# Antibody contacts around an arginine loop of an archaeal thioredoxin

An arginine in a loop sits at the centre of this site, with a tryptophan-bearing helix on one side and a leucine-bearing loop on the other. The target is the thiol reductase thioredoxin from Candidatus Bathyarchaeota archaeon, and the binder is an antibody Fv. All structures, and all judgements of whether a mutation strengthens or weakens binding, are computed rather than measured.

Target sequence: MSDVLTVVDFWHERCPWCLMLDPVINELAEEYAGKIKFVKLNVLQSLGNRKLALSYGIMGTPTLVFFCAGRIVGQAVGFMPKENLKKILNDMLQRHRDCIEKSTPLEI

Starting design: VH: QVQLQESGAGLVKPSETLSLTCGVAGGSIRGASWSWIRQPPGKGLEWIGEINFDGLTLYNPSLKSRVTISVDTSKSQFSLKLSSVTAADTAVYYCARNYSGGIRDLYLGYWGQGTLVTVSS VL: DIQMTQSPSILSASVGDRVTITCRASQSISGVLAWYQQKPGKAPTLVIYDASTLQSGVPSRFSGTESGTEFTLTISSLQPDDFATYYCQQGSRMPSTFGQGTKLEIK

Predicted structure:
Amino acid sequence: MSDVLTVVDFWHERCPWCLMLDPVINELAEEYAGKIKFVKLNVLQSLGNRKLALSYGIMGTPTLVFFCAGRIVGQAVGFMPKENLKKILNDMLQRHRDCIEKSTPLEI
Amino acid sequence: QVQLQESGAGLVKPSETLSLTCGVAGGSIRGASWSWIRQPPGKGLEWIGEINFDGLTLYNPSLKSRVTISVDTSKSQFSLKLSSVTAADTAVYYCARNYSGGIRDLYLGYWGQGTLVTVSS
Amino acid sequence: DIQMTQSPSILSASVGDRVTITCRASQSISGVLAWYQQKPGKAPTLVIYDASTLQSGVPSRFSGTESGTEFTLTISSLQPDDFATYYCQQGSRMPSTFGQGTKLEIK
């Protein structure tokens, strides 16, 4: 069980904004190594992935969803520059710290 | 409604650049993606690539080194350039509007009439 | 690249027949499949998208199904206007790719 903030990047191959976001994500994955786990999920790779994206209410790509111990703590929709995404990552790290510092398991 | 019309030279010499323009009439280029497709005479269809009105492109990797698609929103036009052509590039070239119905803009809903481009010396 | 294999390559049929054309994807495409009809000398026209949804203006005798990586186009009672070449297209993976076509001919 991971207690590291996990970011899932919901994307697909026919999404040019997703492709523009990739180098931004790659740079930040290096900068936040050990603090944030980055995972990519191709929403059009399988029916399972497509259904999973729908179950989280993903209506467009790219969408980043942030998890603390398997529960969602936030999301960011659409392309954004590295500077803006960095601010979001730092906010989500604070939410994750708040989530972890509570002695009870997360709900929802 | 929206009409698409390809224009450009119908004869191109080997090693030169094929250049086509698709005029979009009866509407704006905004809010859609636009594609180029080709069909060699008597053969099947090949997706060349697509562009949105923001100018972001996706290209068939088999053609990526030779293809440029661009859009001019002020003229309601988008274009195709294919460099270093050979006889294998002889085809009917179609422009198309990606379909905006349904849940994704991933299909080709409206096509131009097509224009034959022959690569010959 | 995802290979889209259509069968048969040529289908001979008579007006009134029920016909089925098959398209098989080499990998999962999550239902992101379209069918196009092309008559000689003309551009293709969209018939079905998302595997089973009819495009506006397409007669209800056309239908599409999906099972795993196998997709079908069915015409329940052929009309003279339906003799054409049919192509499937997957749109989920880069590059988007077409099947090689099925020519539907009068018997």

H: and L: mark the binder's heavy and light chains, and unprefixed residues belong to the target. Numbering is sequential along each chain and follows no antibody scheme.

At the start, the central arginine, R14, forms a salt bridge with H:E50 and hydrogen bonds with the backbones of H:L106 and L:G91. CDR-H2 covers P16, W17 and M20, CDR-L3 engages E13, and CDR-L1 lies along L44, S46 and R50. Each design is built on the running best and compared with it.

## The light-chain loops and the surroundings of R14

The verdict on L:S30G/L:S96Q is that it seems to help predicted binding. In CDR-L1, glycine gives up the serine's hydrogen bond to the L44 backbone and its contact with L44 and S46, but keeps the backbone bond to R50. Nearby, L:S28 gains a hydrogen bond to the Q45 backbone, perhaps because glycine lets the loop settle differently. Position L:96 in CDR-L3 only grazes R14 with either side chain. Neither mutation can take sole credit, and both enter the running best.

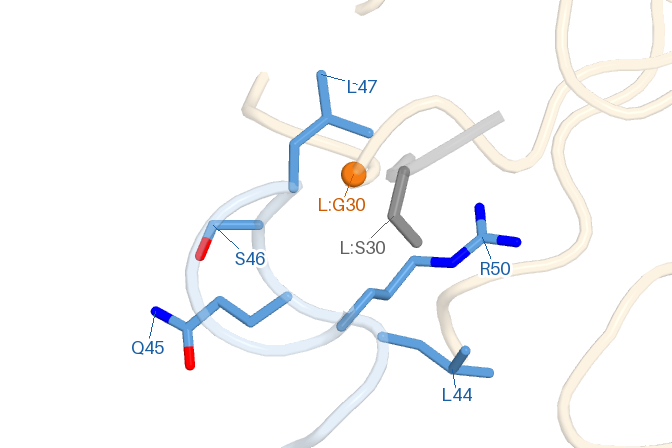
L:S30G is shown with the old side chain in gray, the new residue in orange and target residues L44, Q45, S46, L47 and R50 in blue. Here and below, any dashes link polar atoms that lie close in one sampled model; a bond that most other predictions lack is treated as absent in the text.

With H:L106Y/L:M94L, interaction with the target is predicted to be strongly disfavoured. In the running best, H:L106 of CDR-H3 bonds to R14 through its backbone and rests against L44, while L:M94 of CDR-L3 holds E13 by a backbone bond and close packing. The variant cannot be placed reliably on the target, so contacts do not explain the loss. Both mutations are dropped.

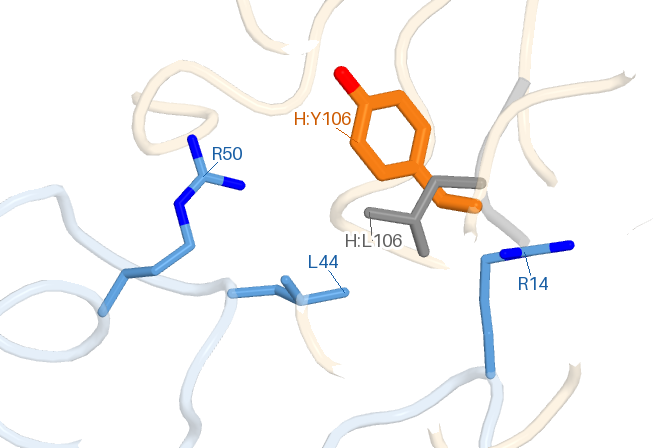
H:L106Y is shown with target R14, L44 and R50.

Consider L:G31Y/L:M94L, which badly hurts modelled binding. L:G31 in CDR-L1 only brushes L47 and R50, and tyrosine adds a large ring there, while leucine replaces the flexible methionine beside E13 with a branched side chain. No dependable complex emerges, and neither mutation is kept. L:M94L is common to this design and the previous one, which makes it a suspect without isolating it.

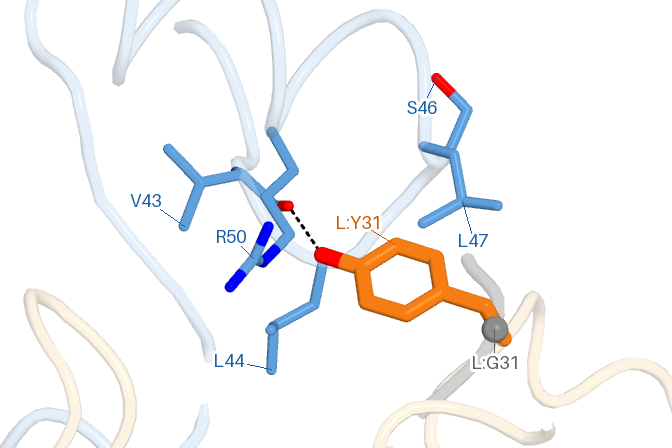
L:G31Y is shown with target V43, L44, S46, L47 and R50.

## The heavy-chain loops against the helices

Under H:D54Y/H:L56I, predicted affinity falls sharply. In CDR-H2, H:D54 touches and hydrogen-bonds to W17, and H:L56 spans the hydrophobic surface of P16, W17 and M20. The mutations remove a small hydrogen-bond acceptor and move a side-chain branch closer to the backbone. Either could disturb the fit, but the variant's placement is too uncertain to tell, and the running best stands.

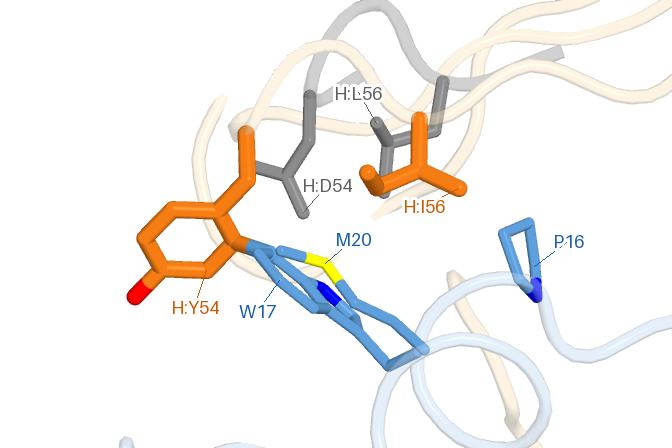
H:D54Y/H:L56I is shown with target P16, W17 and M20.

H:G102F/L:S92G appears to help binding in the model. H:G102 in CDR-H3 has no consistent contact, whereas phenylalanine lies against R50, A53 and L54, and its neighbour H:I103 now reaches T61. In CDR-L3, glycine loses the serine's hydrogen bond to the L44 backbone and only skims E13, R14 and L44. Burial of nonpolar surface by the ring is a plausible reason for the gain, though the glycine may also contribute. Both mutations are carried forward.

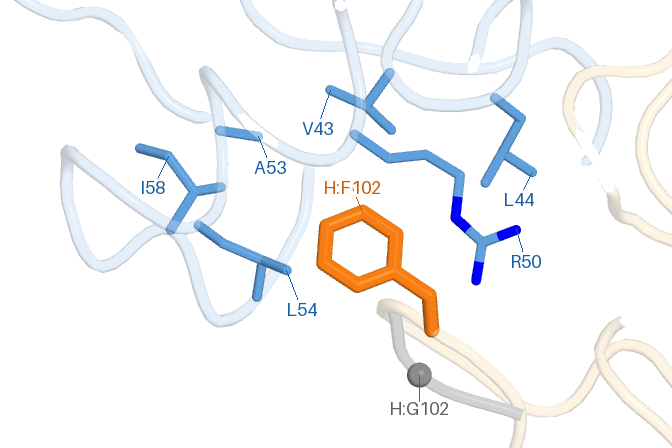
H:G102F is shown with target V43, L44, R50, A53, L54 and I58.

With H:D54Y alone, the interaction is expected to be heavily disfavoured. Tyrosine still meets W17, but the aspartate's hydrogen bond is gone, and H:L106 loses contact with L44. The indole NH of W17 seems better served by a compact acceptor than by an aromatic neighbour. This mutation could be enough to explain the earlier result with H:L56I, and it is not kept.

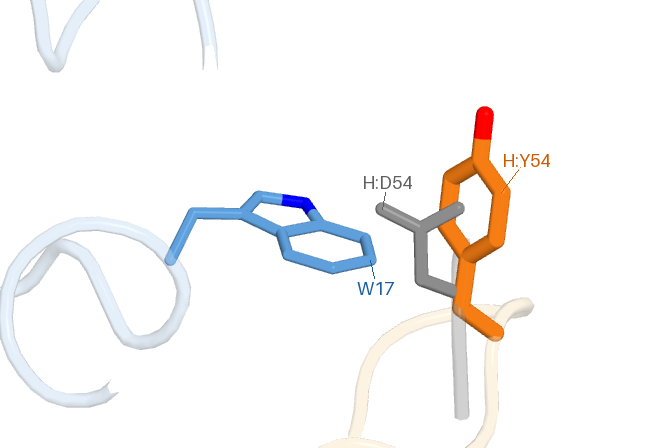
H:D54Y is shown with target W17.

Turning to H:L58K, the computed effect is a large loss of binding. This CDR-H2 leucine sits against R14 and P16, so lysine would bring a positive charge close to the arginine. Repulsion is a reasonable inference, although the variant yields no trustworthy complex in which to check it. Leucine stays.

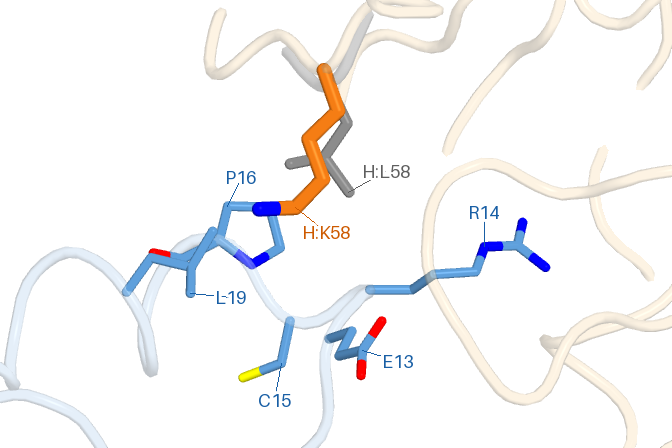
H:L58K is laid onto the earlier design's pose, with target E13, R14, C15, P16 and L19.

## The flanks of the site and E13

Under H:L56G/L:V32Y, modelled affinity moves far downward. Glycine strips away the leucine's cover of P16, W17 and M20, leaving a faint touch on P16. In CDR-L1, valine contacts only L44, whereas tyrosine meets L44, S46, L47 and R50 and hydrogen-bonds to the backbones of V43 and S46. These additions may fail to repay the exposed helix, or the tyrosine may carry a cost of its own. Both mutations are set aside.

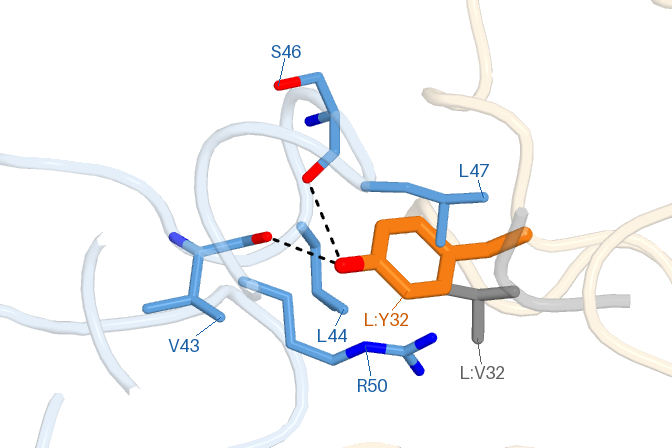
L:V32Y is shown with target V43, L44, S46, L47 and R50.

The assessment of L:R93G is that it severely hurts predicted binding. The CDR-L3 arginine lies along E13 and forms a salt bridge with it, and glycine has no side chain for either job. The variant has no reliable bound arrangement, so extra loop flexibility remains a possible cause alongside the lost charge pair. Arginine is retained.

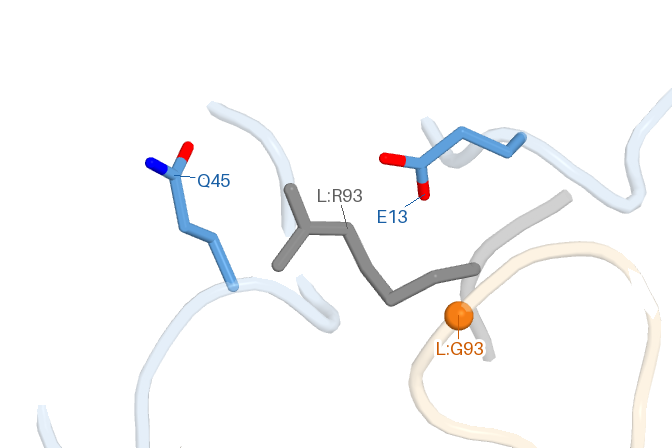
L:R93G is shown with target E13 and Q45.

## The CDR-H3 tip and the P16 patch

With H:I103L, interaction with the target is predicted to be favoured. Isoleucine at this CDR-H3 position contacts H12, V43 and T61, while leucine settles against L44 and R50. Next to it, H:F102 leaves R50 and L54 for the loop residues I58, M59 and G60, and H:L106 loses L44. Because the two side chains are the same size, the gain probably comes from shape, with the different branching allowing the tip to repack. This design becomes the running best.

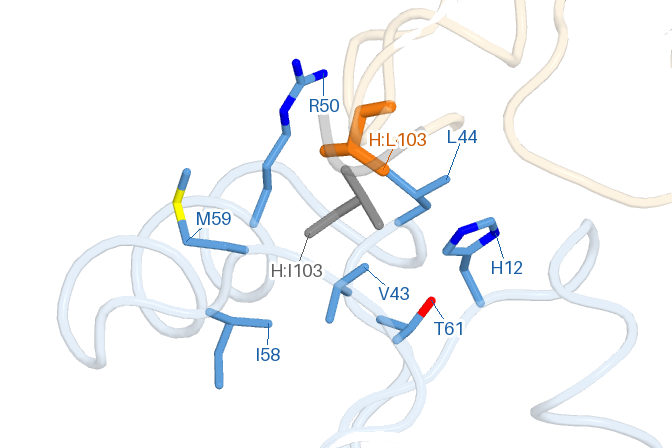
H:I103L is shown with target H12, V43, L44, R50, I58, M59 and T61.

Take H:L58A, which is expected to hurt binding. Alanine is too short to maintain the leucine's contacts with R14 and P16. The penalty is milder than with lysine, suggesting that lost packing is costly here and a positive charge more so, though the two designs have different backgrounds. The running best is unchanged.

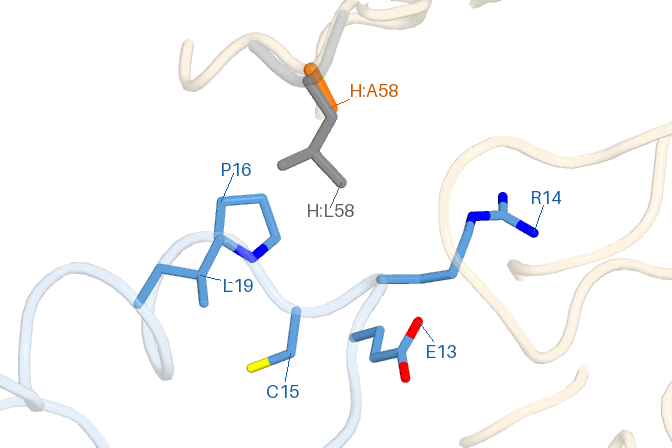
H:L58A is shown with target E13, R14, C15, P16 and L19.

Under H:F102H/H:L103M, computed affinity drops steeply. Phenylalanine covers I58 through T61, but the more polar histidine makes no lasting contact. Methionine trades the leucine's hold on L44 and R50 for a glancing touch on R50. Elsewhere, H:D105 gains a backbone bond to R14 and H:L106 regains L44, while L:G30 loses the backbone-to-backbone bond it makes with L44 in the running best. A disengaged tip is the likely cause, and neither mutation is kept.

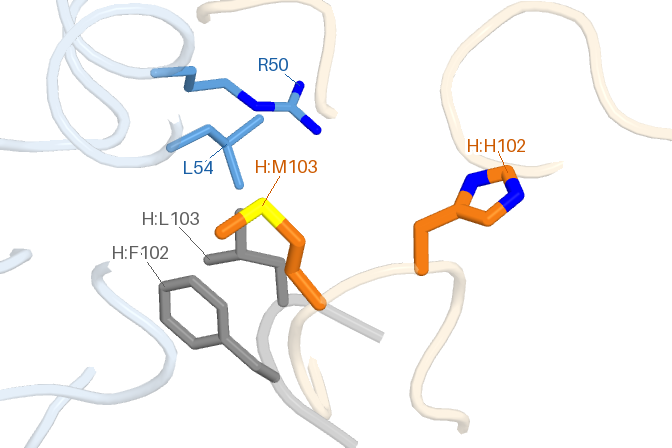
H:F102H/H:L103M is shown with target R50 and L54, the old binder laid onto the new pose.

## The partners of W17, E13 and R14

H:D54L/L:R93K seems to hurt modelled binding greatly. Leucine stays against W17 but cannot accept its hydrogen bond. Lysine keeps the positive charge, yet hardly reaches E13 and forms no salt bridge. H:F102 picks up L54 and H:L106 picks up L44, while the bond between L:G30 and L44 disappears. The result agrees with the single mutations at both positions, though the blame cannot be divided, and both are discarded.

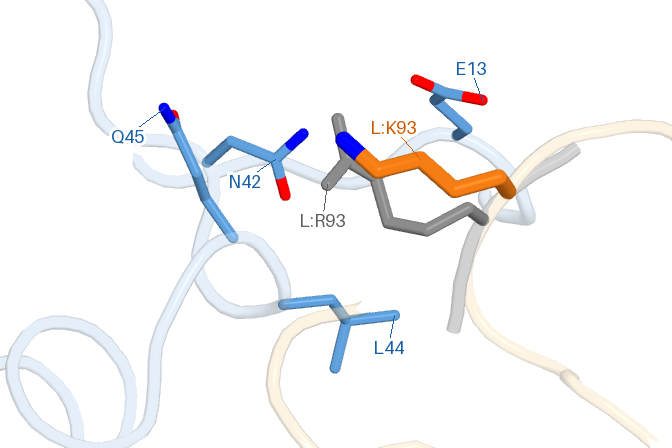
L:R93K is shown with target E13, N42, L44 and Q45.

In the H:L106Y/L:G31Y variant, the predicted interaction is strongly disfavoured. H:Y106 touches R14 and L44 but lacks the leucine's backbone bond to R14. L:Y31 spreads over L44, S46, L47 and R50, where glycine makes almost no contact. Around them, H:F102 exchanges I58 and T61 for L54, H:L103 gains V43, L:S28 loses its bond to Q45, and H:R104 comes close to the like-charged R50. The added bulk appears to displace better interactions, and the running best stands.

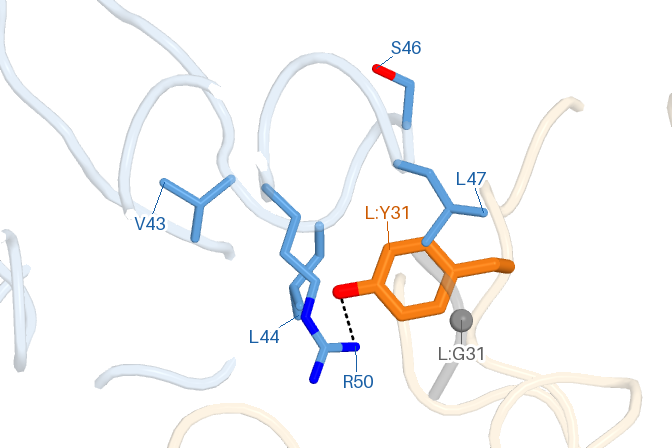
L:G31Y is shown with target V43, L44, S46, L47 and R50.

As for L:Q96W, it is predicted to weaken binding greatly. In the running best, this CDR-L3 glutamine rests against R14. An indole may be too large to fit among the arginine's other partners, but the complex is too uncertain to show a clash. Glutamine stays.

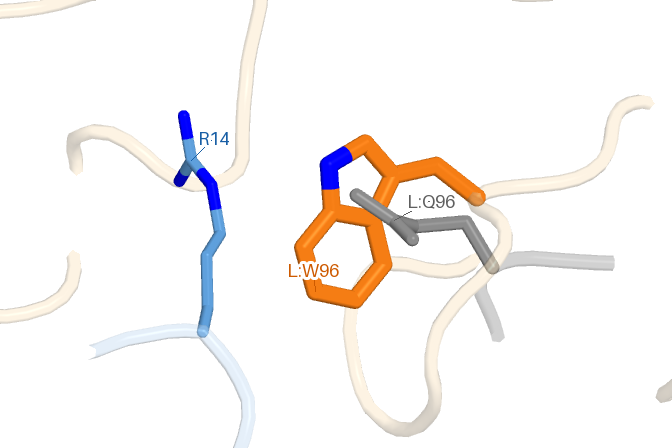
L:Q96W is shown with target R14.

## The L44 and R50 surface

Under L:V32R, expected affinity falls a long way. Valine offers L44 a small hydrophobic partner, whereas arginine brings a long, charged side chain to that spot, not far from R50. Crowding or repulsion could be responsible, but the model finds no convincing placement to distinguish them. Valine is retained.

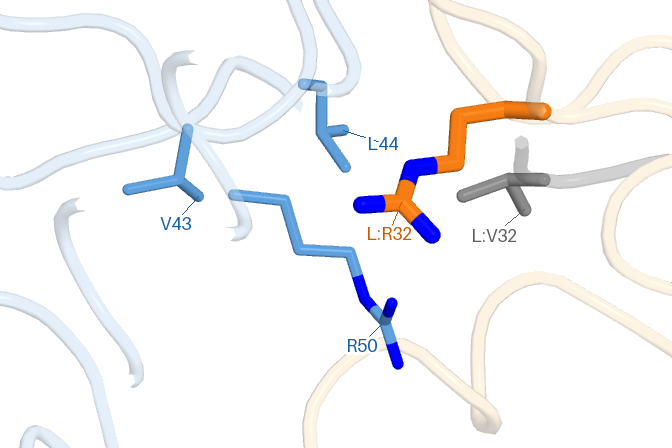
L:V32R is shown with target V43, L44 and R50.

The reading on L:G30S/L:M94L is that it hurts predicted binding. The restored serine touches L44 and S46, hydrogen-bonds to their backbones and keeps the bond to R50, but the glycine's backbone-to-backbone bond with L44 goes. Leucine at L:94 preserves the backbone bond to E13 while losing the methionine's packing against E13 and R14. Every design containing L:M94L ranks lower, although it never appears alone. Neither mutation is adopted.

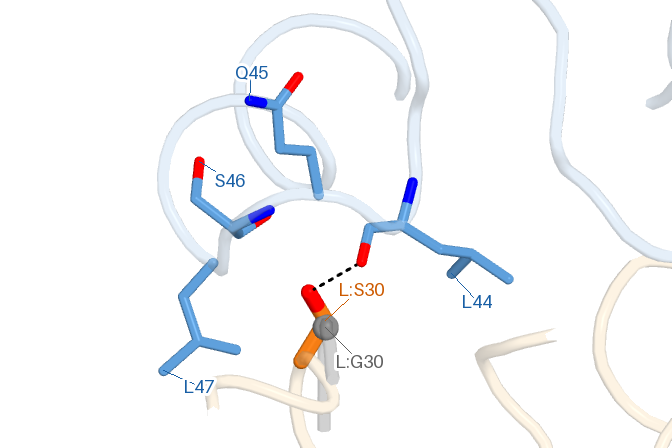
L:G30S is shown with target L44, Q45, S46 and L47.

With H:L103W, the modelled interaction is disfavoured. Tryptophan keeps the leucine's contacts with L44 and R50 and adds V43 and L54, so the contacts alone do not explain the decline. The larger ring may fit only with some strain, and leucine stays.

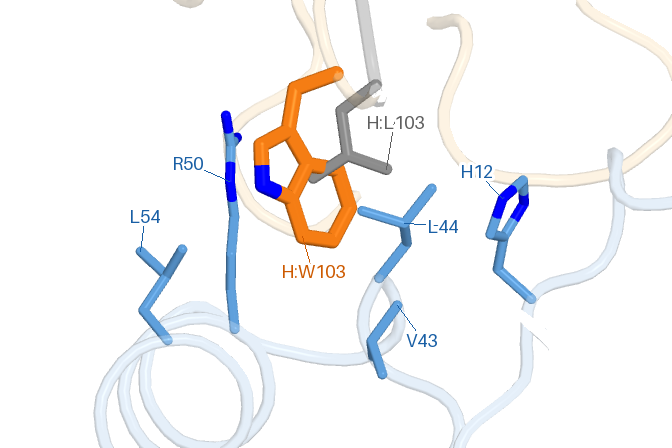
H:L103W is shown with target H12, V43, L44, R50 and L54.

## The whole interface

The best design overall is H:G102F/H:I103L/L:S30G/L:S92G/L:S96Q. Its predicted binding ranks far above that of the start, and its interface is modelled with confidence, including a salt bridge from L:D50 in CDR-L2 to the target's R50.

Final design: VH: QVQLQESGAGLVKPSETLSLTCGVAGGSIRGASWSWIRQPPGKGLEWIGEINFDGLTLYNPSLKSRVTISVDTSKSQFSLKLSSVTAADTAVYYCARNYSGFLRDLYLGYWGQGTLVTVSS VL: DIQMTQSPSILSASVGDRVTITCRASQSIGGVLAWYQQKPGKAPTLVIYDASTLQSGVPSRFSGTESGTEFTLTISSLQPDDFATYYCQQGGRMPQTFGQGTKLEIK

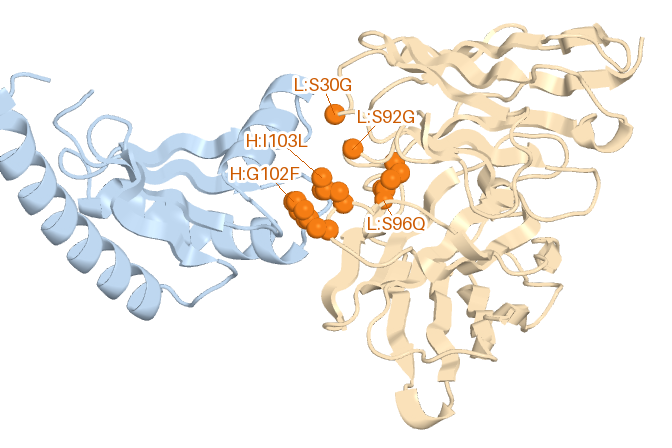
The final complex is shown with the target in pale blue, the binder in pale orange and the side chains that differ from the start as orange spheres.

The predictions favour a binder that surrounds R14 with an acidic H:E50, backbone bonds from H:L106 and L:G91, and moderately sized neighbours in H:L58, L:M94 and L:Q96. On either side, they favour arginine at L:93 for E13 and a small acceptor at H:54 for W17. The preferred hydrophobic contacts are leucine at H:56 across P16, W17 and M20, valine at L:32 against L44, and a phenylalanine-leucine tip at H:102 and H:103. Glycines at L:30 and L:92 accompany the gains, though neither is tested alone.

The predictions argue against positive charge at H:58 or L:32, against shortening H:L58 or L:R93, and against large aromatic rings at H:54, H:103 or L:96. Tyrosines at H:106, L:31 and L:32 also fare poorly, but are seen only in paired mutations. Added bulk looks most promising where a position has no steady contact, as at H:102, and least promising where it displaces a hydrogen bond.